Biochemist: The starting design is a nanobody with this sequence: EVQLVESGGGLVQPGGSLTLSCAASGSIGDRYALAWYRQAPGKKRELVAGISNDGIIDYMDSVKGRFTISRDNAKNSVYLQMNSLRAEDTAVYYCAASRIGKKNNEYWGQGTLVTVSS

Its target is a chagasin domain-containing protein of the I42 proteinase inhibitor family: MDGERAVDLAAISTEFVKVTVVAKAGGQQVQLAIPPQFAFLLTDTSPVEDDWLVGEWLAPHGRILIGPNGGVTTLEAGEYRLWIKFLGGSETPVYRTGTITVY

Backbone model:
């Protein structure tokens, strides 16, 4: 279930930001059909509804394409707290997974 | 933007079957994960079944073996075949679509009521 830290990202790049997620049910790892969502925040506050961006699963990763040429969004330079949420049954876990620096 | 319209709900006896349909106003090809949720009175909305854009399917435990989700991208539709219905399956069922790679891209239908009663 835990993610790994995001890597540094050049602002002009378009590349996947990835978080490793191990979802388990009854002690077994499962694949989830509903895409994970990500938030990139410049502050330590918790994400609000409009902050969430839909990514995709590529096991064992949730990932989201970021950047100016076809990314889900572009990020200005800065140091972002990276959050992920995903639907696990009746629960919606939300994790702050680490930081990403955009140059 | 996608608009979703559910149909097929109704009153059914325990042990019976229903097929729910959800028609999308636009193409739902390989860009959408699709799902059915349900909400019974006084309960939280819960995922019933999901089908990813690349065909991964999951079900909540209580419906596994009884419900089948499928999609027909040519008809822009997603379906839920519900068999062996039980009283606890009574709920409003919602179709949902999540567009991969777009901001603010979760879409919901208005719901269709399924009542399982003798």
């Amino acid at each position: 279930m835990d993610g790994e830290r995001a890597v540094d990202l050049a602002a002009i790049s378009t590349e996947f930001v990835k978080v490793t997620v191990v979802a388990k049910a009854g002690g077994q790892q499962v694949q989830l059909a509903i895409p994970p969502q990500f938030a990139f925040l410049l502050t330590d506050t918790s994400p609000v509804e409009d902050d969430w961006l839909v990514g995709e699963w590529l096991a064992p990763h949730g990932r989201i394409l970021i950047g100016p040429n076809g990314g889900v969004t572009t990020l200005e330079a800065g140091e972002y707290r990276l959050w992920i949420k995903f639907l696990g049954g009746s629960e919606t876990p939300v994790y702050r997974t680490g930081t990403i620096t955009v140059y | 933007e996608v608009q979703l319209v559910e149909s097929g709900g109704g009153l059914v006896q325990p042990g019976g079957s229903l097929t729910l349909s959800c028609a999308a106003s636009g193409s739902i090809g390989d860009r959408y994960a699709l799902a059915w949720y349900r909400q019974a009175p006084g309960k939280k909305r819960e995922l019933v079944a999901g089908i990813s854009n690349d065909g991964i399917i999951d079900y909540m435990d209580s419906v596994k073996g009884r419900f089948t989700i499928s999609r027909d991208n040519a008809k822009n539709s997603v379906y839920l075949q519900m068999n062996s219905l039980r009283a606890e399956d009574t709920a409003v069922y919602y179709c949902a679509a999540s567009r991969i790679g777009k901001k603010n891209n979760e879409y919901w239908g208005q719901g269709t009521l399924v009542t399982v009663s003798s």

How does the nanobody sit on it?

Structural biologist: The predictions give it no reliable placement. All structures and binding effects here are computed from modelled complexes, not measured. Numbering runs sequentially along each chain, without an antibody scheme, and every replacement is made in the incumbent, the best binder so far.

Biochemist: Could I56L + D58I cost the binder some of its grip?

Structural biologist: Yes, the predicted grip loosens. In CDR2, leucine shifts a branch point and isoleucine trades a negative charge for hydrocarbon. Neither design has trustworthy contacts to explain the loss, and the start remains the incumbent.

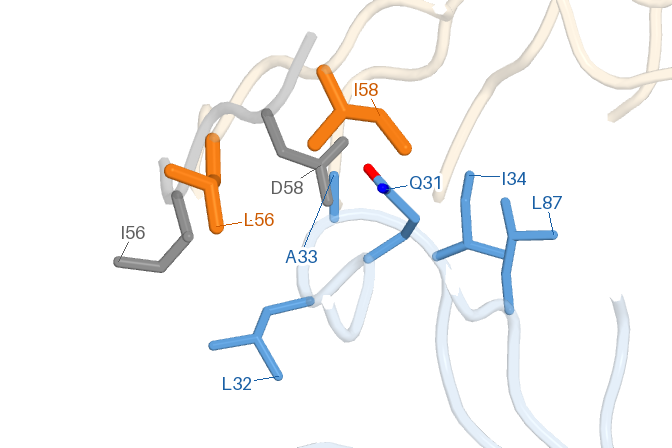
I56L + D58I with target Q31, L32, A33, I34 and L87, showing old side chains in gray, new ones in orange and target residues in blue. In every panel, a dashed line is a polar contact in that particular model; the description keeps to bonds found in a majority of the models.

Biochemist: After S98V + I100F, does binding go down?

Structural biologist: Yes, it is predicted to go down. CDR3 loses a hydroxyl to branched valine and gains an aromatic ring, but the extra hydrophobic surface finds no dependable partner.

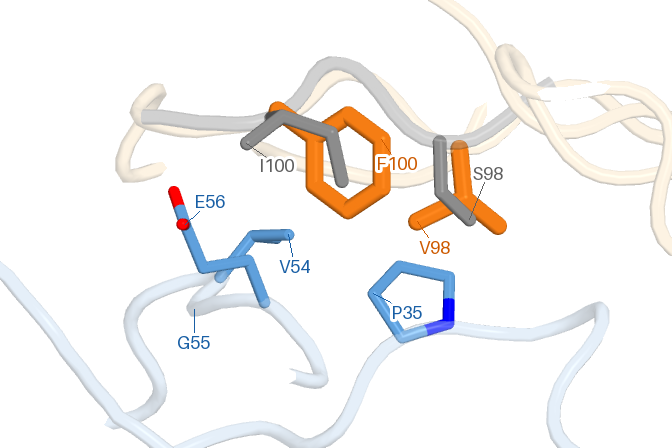
S98V + I100F with target P35, V54, G55 and E56.

Biochemist: Is binding diminished in the S52I + G101W mutant?

Structural biologist: Yes, modelled binding is diminished. Small residues in CDR2 and CDR3 become bulky and hydrophobic. With the placement uncertain before and after, I cannot point to a particular clash.

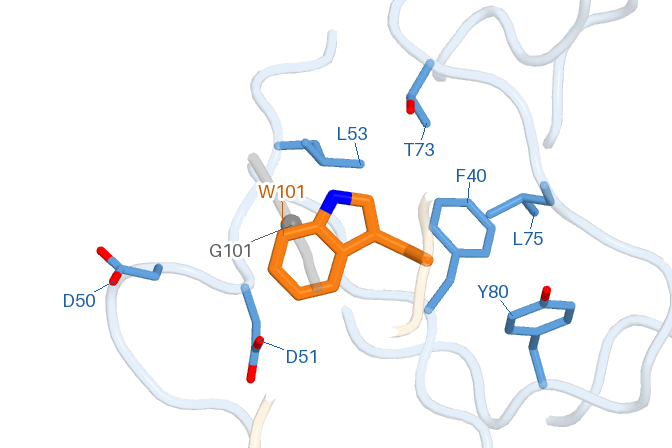
G101W with target F40, D50, L53 and Y80, the old binder superimposed on the mutant's pose.

Biochemist: Would you expect S52V + D58S to loosen the hold?

Structural biologist: Yes, I expect it to loosen. Within CDR2, position 52 loses its hydroxyl, while 58 becomes shorter and neutral. Removing the charge in this combination leaves the binder without a settled position.

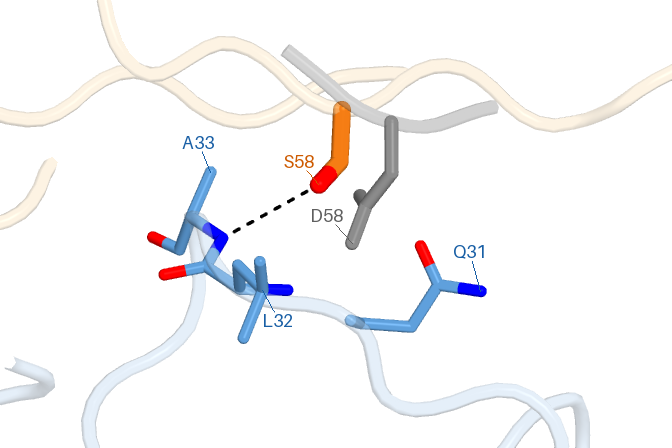
D58S with target Q31, L32 and A33.

Biochemist: Could S52W + I100L cost some grip?

Structural biologist: Yes, the computed grip slackens. Tryptophan puts a large ring in CDR2, and leucine reshapes a CDR3 side chain at the same size. The docking is too doubtful to say which matters.

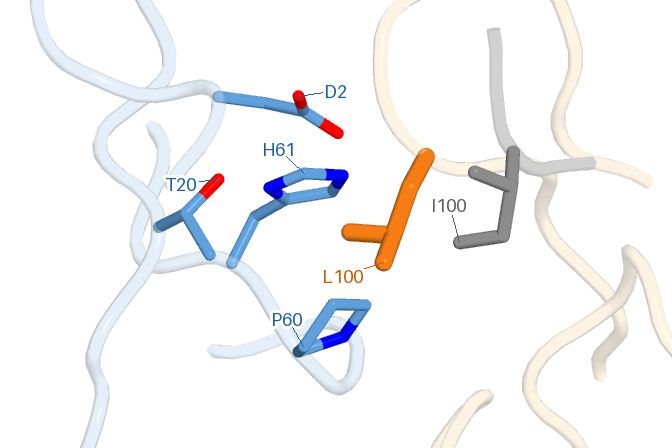
I100L with target D2, T20, P60 and H61, the old binder superimposed on the mutant's pose.

Biochemist: Does binding fall with G50I + G101E?

Structural biologist: Yes, it falls in the prediction. CDR2 gains a branched side chain and CDR3 an acidic one. Replacing glycines restricts the backbone, which might contribute, though no reliable contacts support that inference.

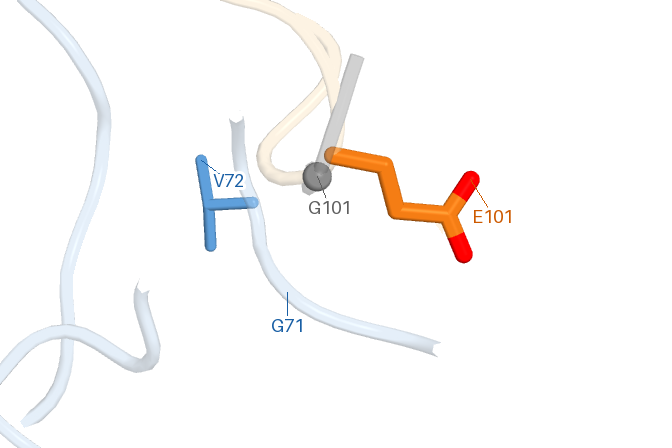
G101E with target G71 and V72, the old binder superimposed on the mutant's pose.

Biochemist: Is binding reduced in L34V + G50N?

Structural biologist: Yes, predicted binding is reduced. Valine shortens a hydrophobic CDR1 residue, and asparagine adds a polar amide to CDR2. The complex stays poorly defined, so the cause is unclear.

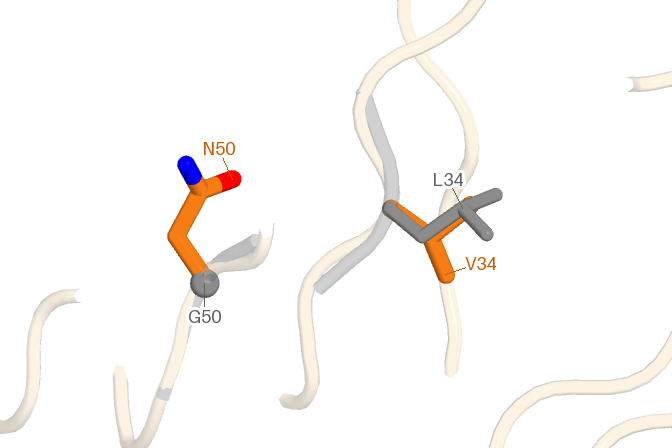
L34V + G50N, the old binder superimposed on the mutant's pose, with no target residue near enough to draw.

Biochemist: Would S52W + K102L loosen the hold?

Structural biologist: Yes, the modelled hold loosens. The CDR2 tryptophan now accompanies the loss of a positive charge in CDR3. Both loops become greasier without acquiring a credible interface.

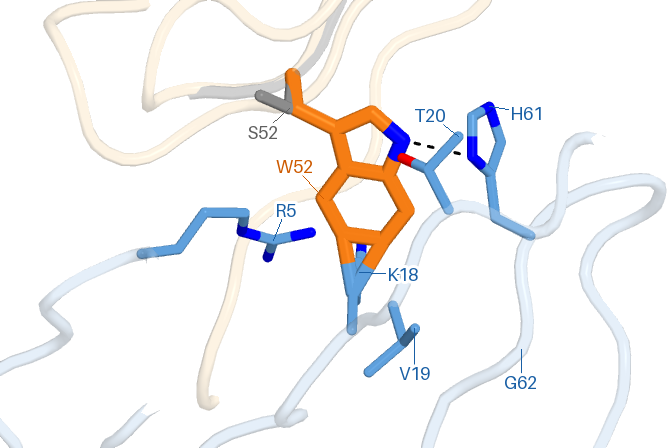
S52W with target R5, K18, V19, T20 and H61, the old binder superimposed on the mutant's pose.

Biochemist: Could G101V + K102F weaken the grip?

Structural biologist: Yes, it is predicted to weaken. A flexible, charged stretch of CDR3 becomes more constrained and hydrophobic. That may suit the loop poorly, but I have no firm contacts to compare.

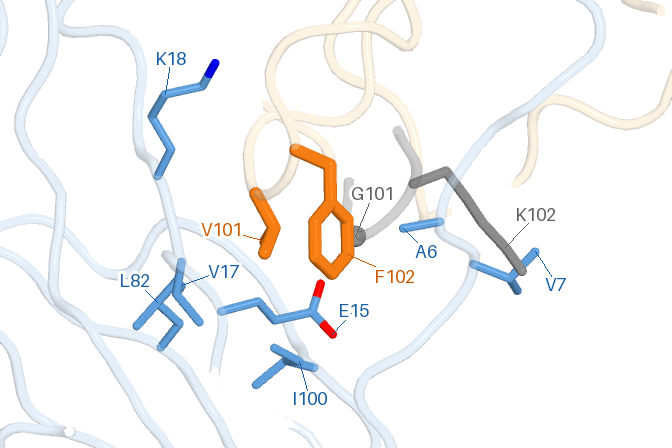
G101V + K102F with target V7, E15, V17, K18 and L82, the old binder superimposed on the mutant's pose.

Biochemist: After S52T + G101F, does binding drop?

Structural biologist: Yes, computed binding drops. Threonine keeps the CDR2 hydroxyl and adds a methyl. Phenylalanine in CDR3 is the more drastic replacement, but this uncertain complex cannot separate their effects.

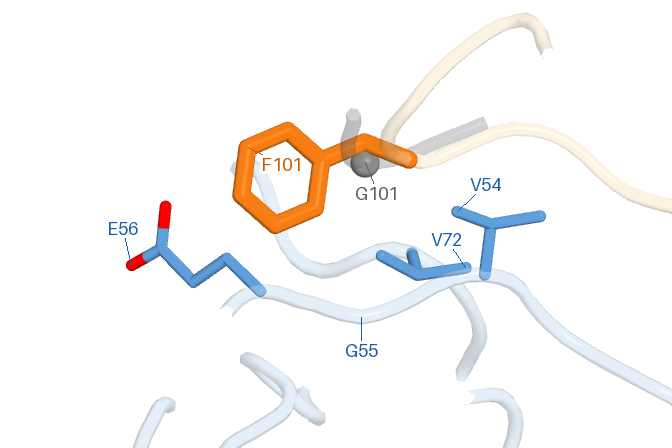
G101F with target V54, G55, E56 and V72.

Biochemist: Is binding diminished with S52T + N104G?

Structural biologist: Yes, diminished in the model. The same threonine comes with a glycine that removes an amide and frees the CDR3 backbone. Where either residue meets the target is unresolved.

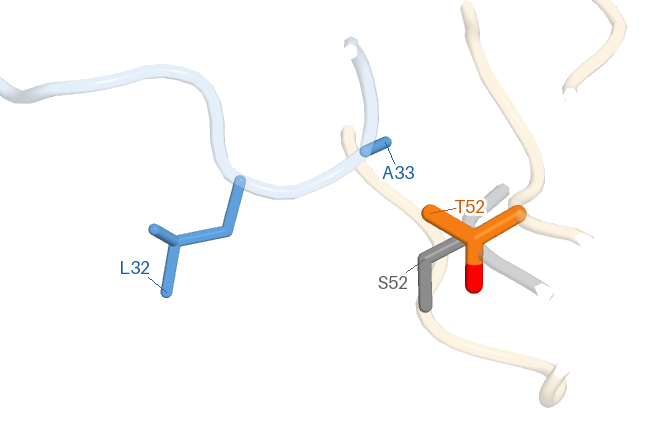
S52T with target L32 and A33.

Biochemist: Would you expect G50L + D58S to loosen the hold?

Structural biologist: Yes, the expected hold is looser. CDR2 gains bulk at 50 and loses charge at 58, with no convincing arrangement to explain the result. The start is still the incumbent.

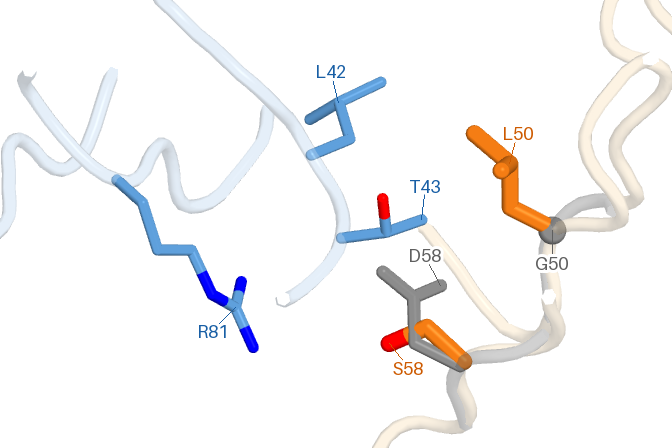
G50L + D58S with target L42, T43 and R81, the old binder superimposed on the mutant's pose.

Biochemist: Could D58N + S98W cost the binder some grip?

Structural biologist: No, the predicted grip tightens, and this mutant becomes the incumbent. The previously unplaced binder now has a defined site. In CDR2, N58 hydrogen-bonds to the backbone of target Q31 and A33 and rests against target L32 and A33. In CDR3, W98 lies against target I34, P35 and V54.

Unlike aspartate, asparagine can both donate and accept hydrogen bonds, which plausibly suits exposed backbone. Isoleucine cannot make those bonds, and serine may lack the reach. Tryptophan probably covers the hydrophobic patch more fully than serine or valine could. The replacements arrive together, so neither gets sole credit.

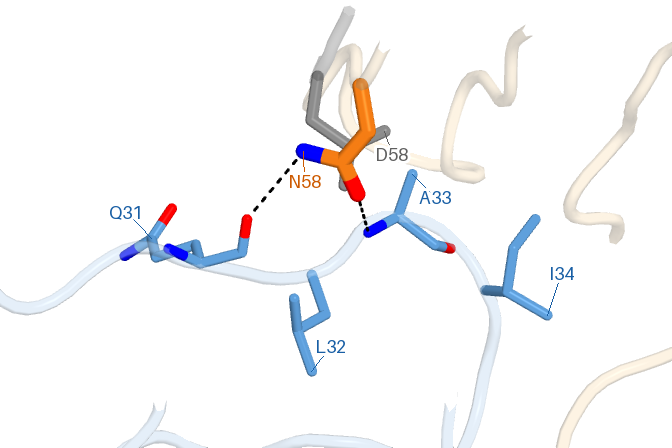
D58N with target Q31, L32, A33 and I34.

Biochemist: Does binding go down after S52D + R99T?

Structural biologist: No, predicted binding stays about level. D52 in CDR2 leans on target A33 as serine does, and T99 in CDR3 only grazes target V54, like the arginine it replaces. Elsewhere, binder R31 gains a salt bridge to target E56, and binder N105 settles against target V54. These additions bring no clear net benefit, so the incumbent stays.

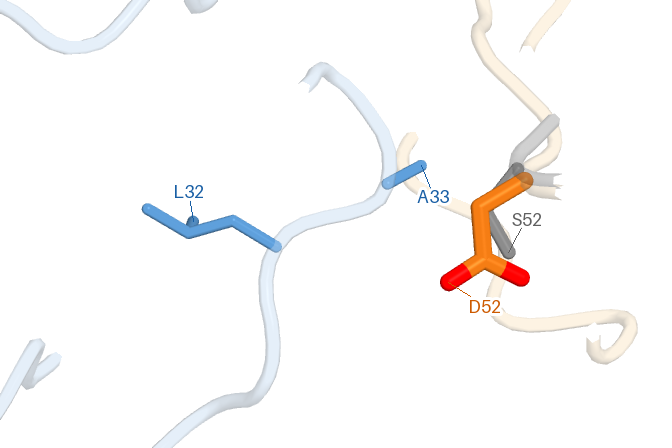
S52D with target L32 and A33.

Biochemist: Is binding diminished in the A35K + G101I mutant?

Structural biologist: Yes, greatly diminished in the prediction. In the incumbent, A35 in CDR1 just brushes target I34, while G101 skims target V54, G55 and V72. The mutant loses that defined placement. A long, charged lysine may fit badly beside hydrophobic target I34, or isoleucine may crowd or distort CDR3. Neither replacement is kept.

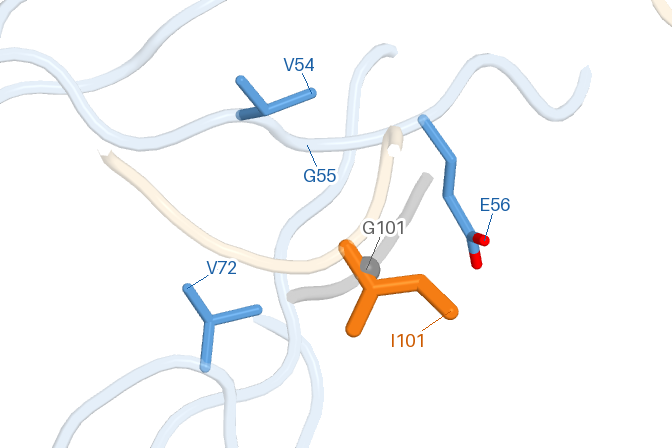
G101I with target V54, G55, E56 and V72, the mutant superimposed on the earlier design's pose.

Biochemist: Would G50V + K102Y loosen the hold?

Structural biologist: Yes, the modelled hold loosens sharply. Beforehand, G50 makes slight contact with target A33 and I34, and K102 with target V54 and V72. Afterwards, the binder cannot be placed reliably. Light contact need not mean spare room: valine may crowd the approach to the target, or tyrosine may disturb CDR3. The incumbent stands.

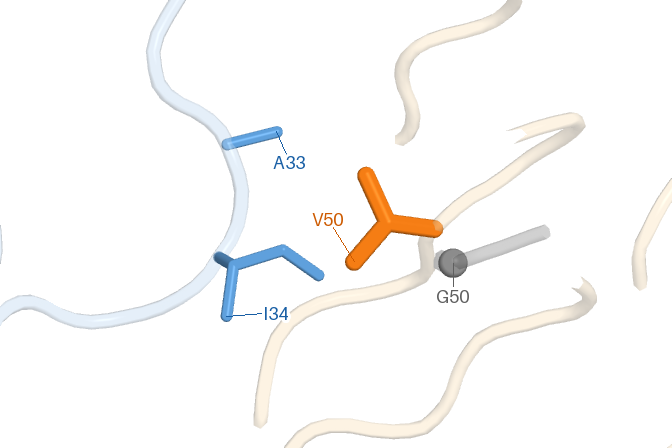
G50V with target A33 and I34.

Biochemist: Could I51Q + N105G cost some grip?

Structural biologist: No, the predicted grip tightens greatly, and both replacements join the incumbent. Their own contacts hardly explain it: position 51 in CDR2 only grazes target A33, and 105 in CDR3 only grazes target V54, before and after. The new contact is a backbone hydrogen bond between binder framework residue L47 and target G89. Glycine's flexibility or the polar glutamine may let the binder seat differently, but that is an inference about the pair.

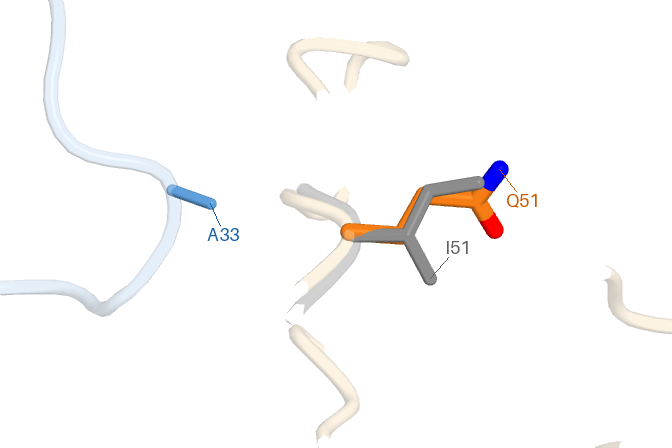
I51Q with target A33.

Biochemist: Which design ranks best overall?

Structural biologist: The one carrying I51Q + D58N + S98W + N105G. Its predicted binding is far better than the start's, with moderate confidence in the interface. Its sequence is: EVQLVESGGGLVQPGGSLTLSCAASGSIGDRYALAWYRQAPGKKRELVAGQSNDGIINYMDSVKGRFTISRDNAKNSVYLQMNSLRAEDTAVYYCAAWRIGKKNGEYWGQGTLVTVSS

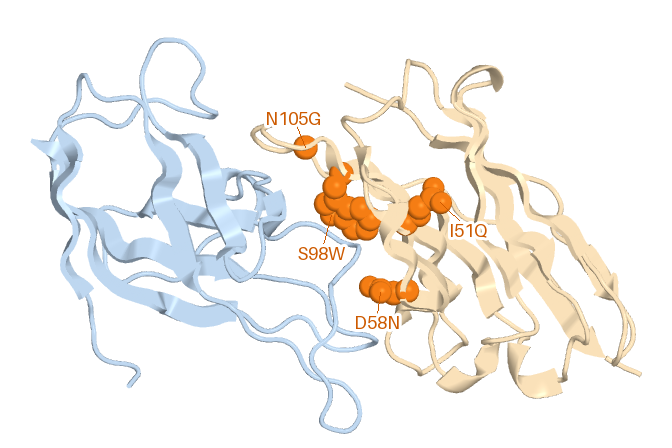
The whole final complex, with the target pale blue, the binder pale orange and side chains that differ from the start as orange spheres.

Biochemist: What does this target want from a binder?

Structural biologist: The predictions favor covering a hydrophobic patch and hydrogen-bonding to the target's backbone around it. A large aromatic suits binder position 98, where tryptophan now meets target I34, P35 and L87, while the binder's nonpolar A33 and I100 also press on P35. A neutral amide suits 58, bonding to the backbone of target Q31 and A33. Binder I56 and S52 rest against those same residues, respectively.

Much of the remainder uses the binder's backbone, so loop shape probably matters. Binder G101 and K102 bond to the main chain of target V54, N104 to that of target W52, and L47 to that of target G89. Among side chains, binder E106 hydrogen-bonds to target Q37. Binder K103 also lies against target L53, and E46 against target S90.

The predictions favor keeping Q51 and G105 together, and tolerate D52 with T99 without a gain. They disfavor every mutant that replaces G50 or G101, puts a large hydrophobic residue at 52 or 102, or brings lysine to 35. Those replacements all come in pairs, so individual blame is uncertain, but the pattern argues for preserving both glycines and placing the added bulk at 98.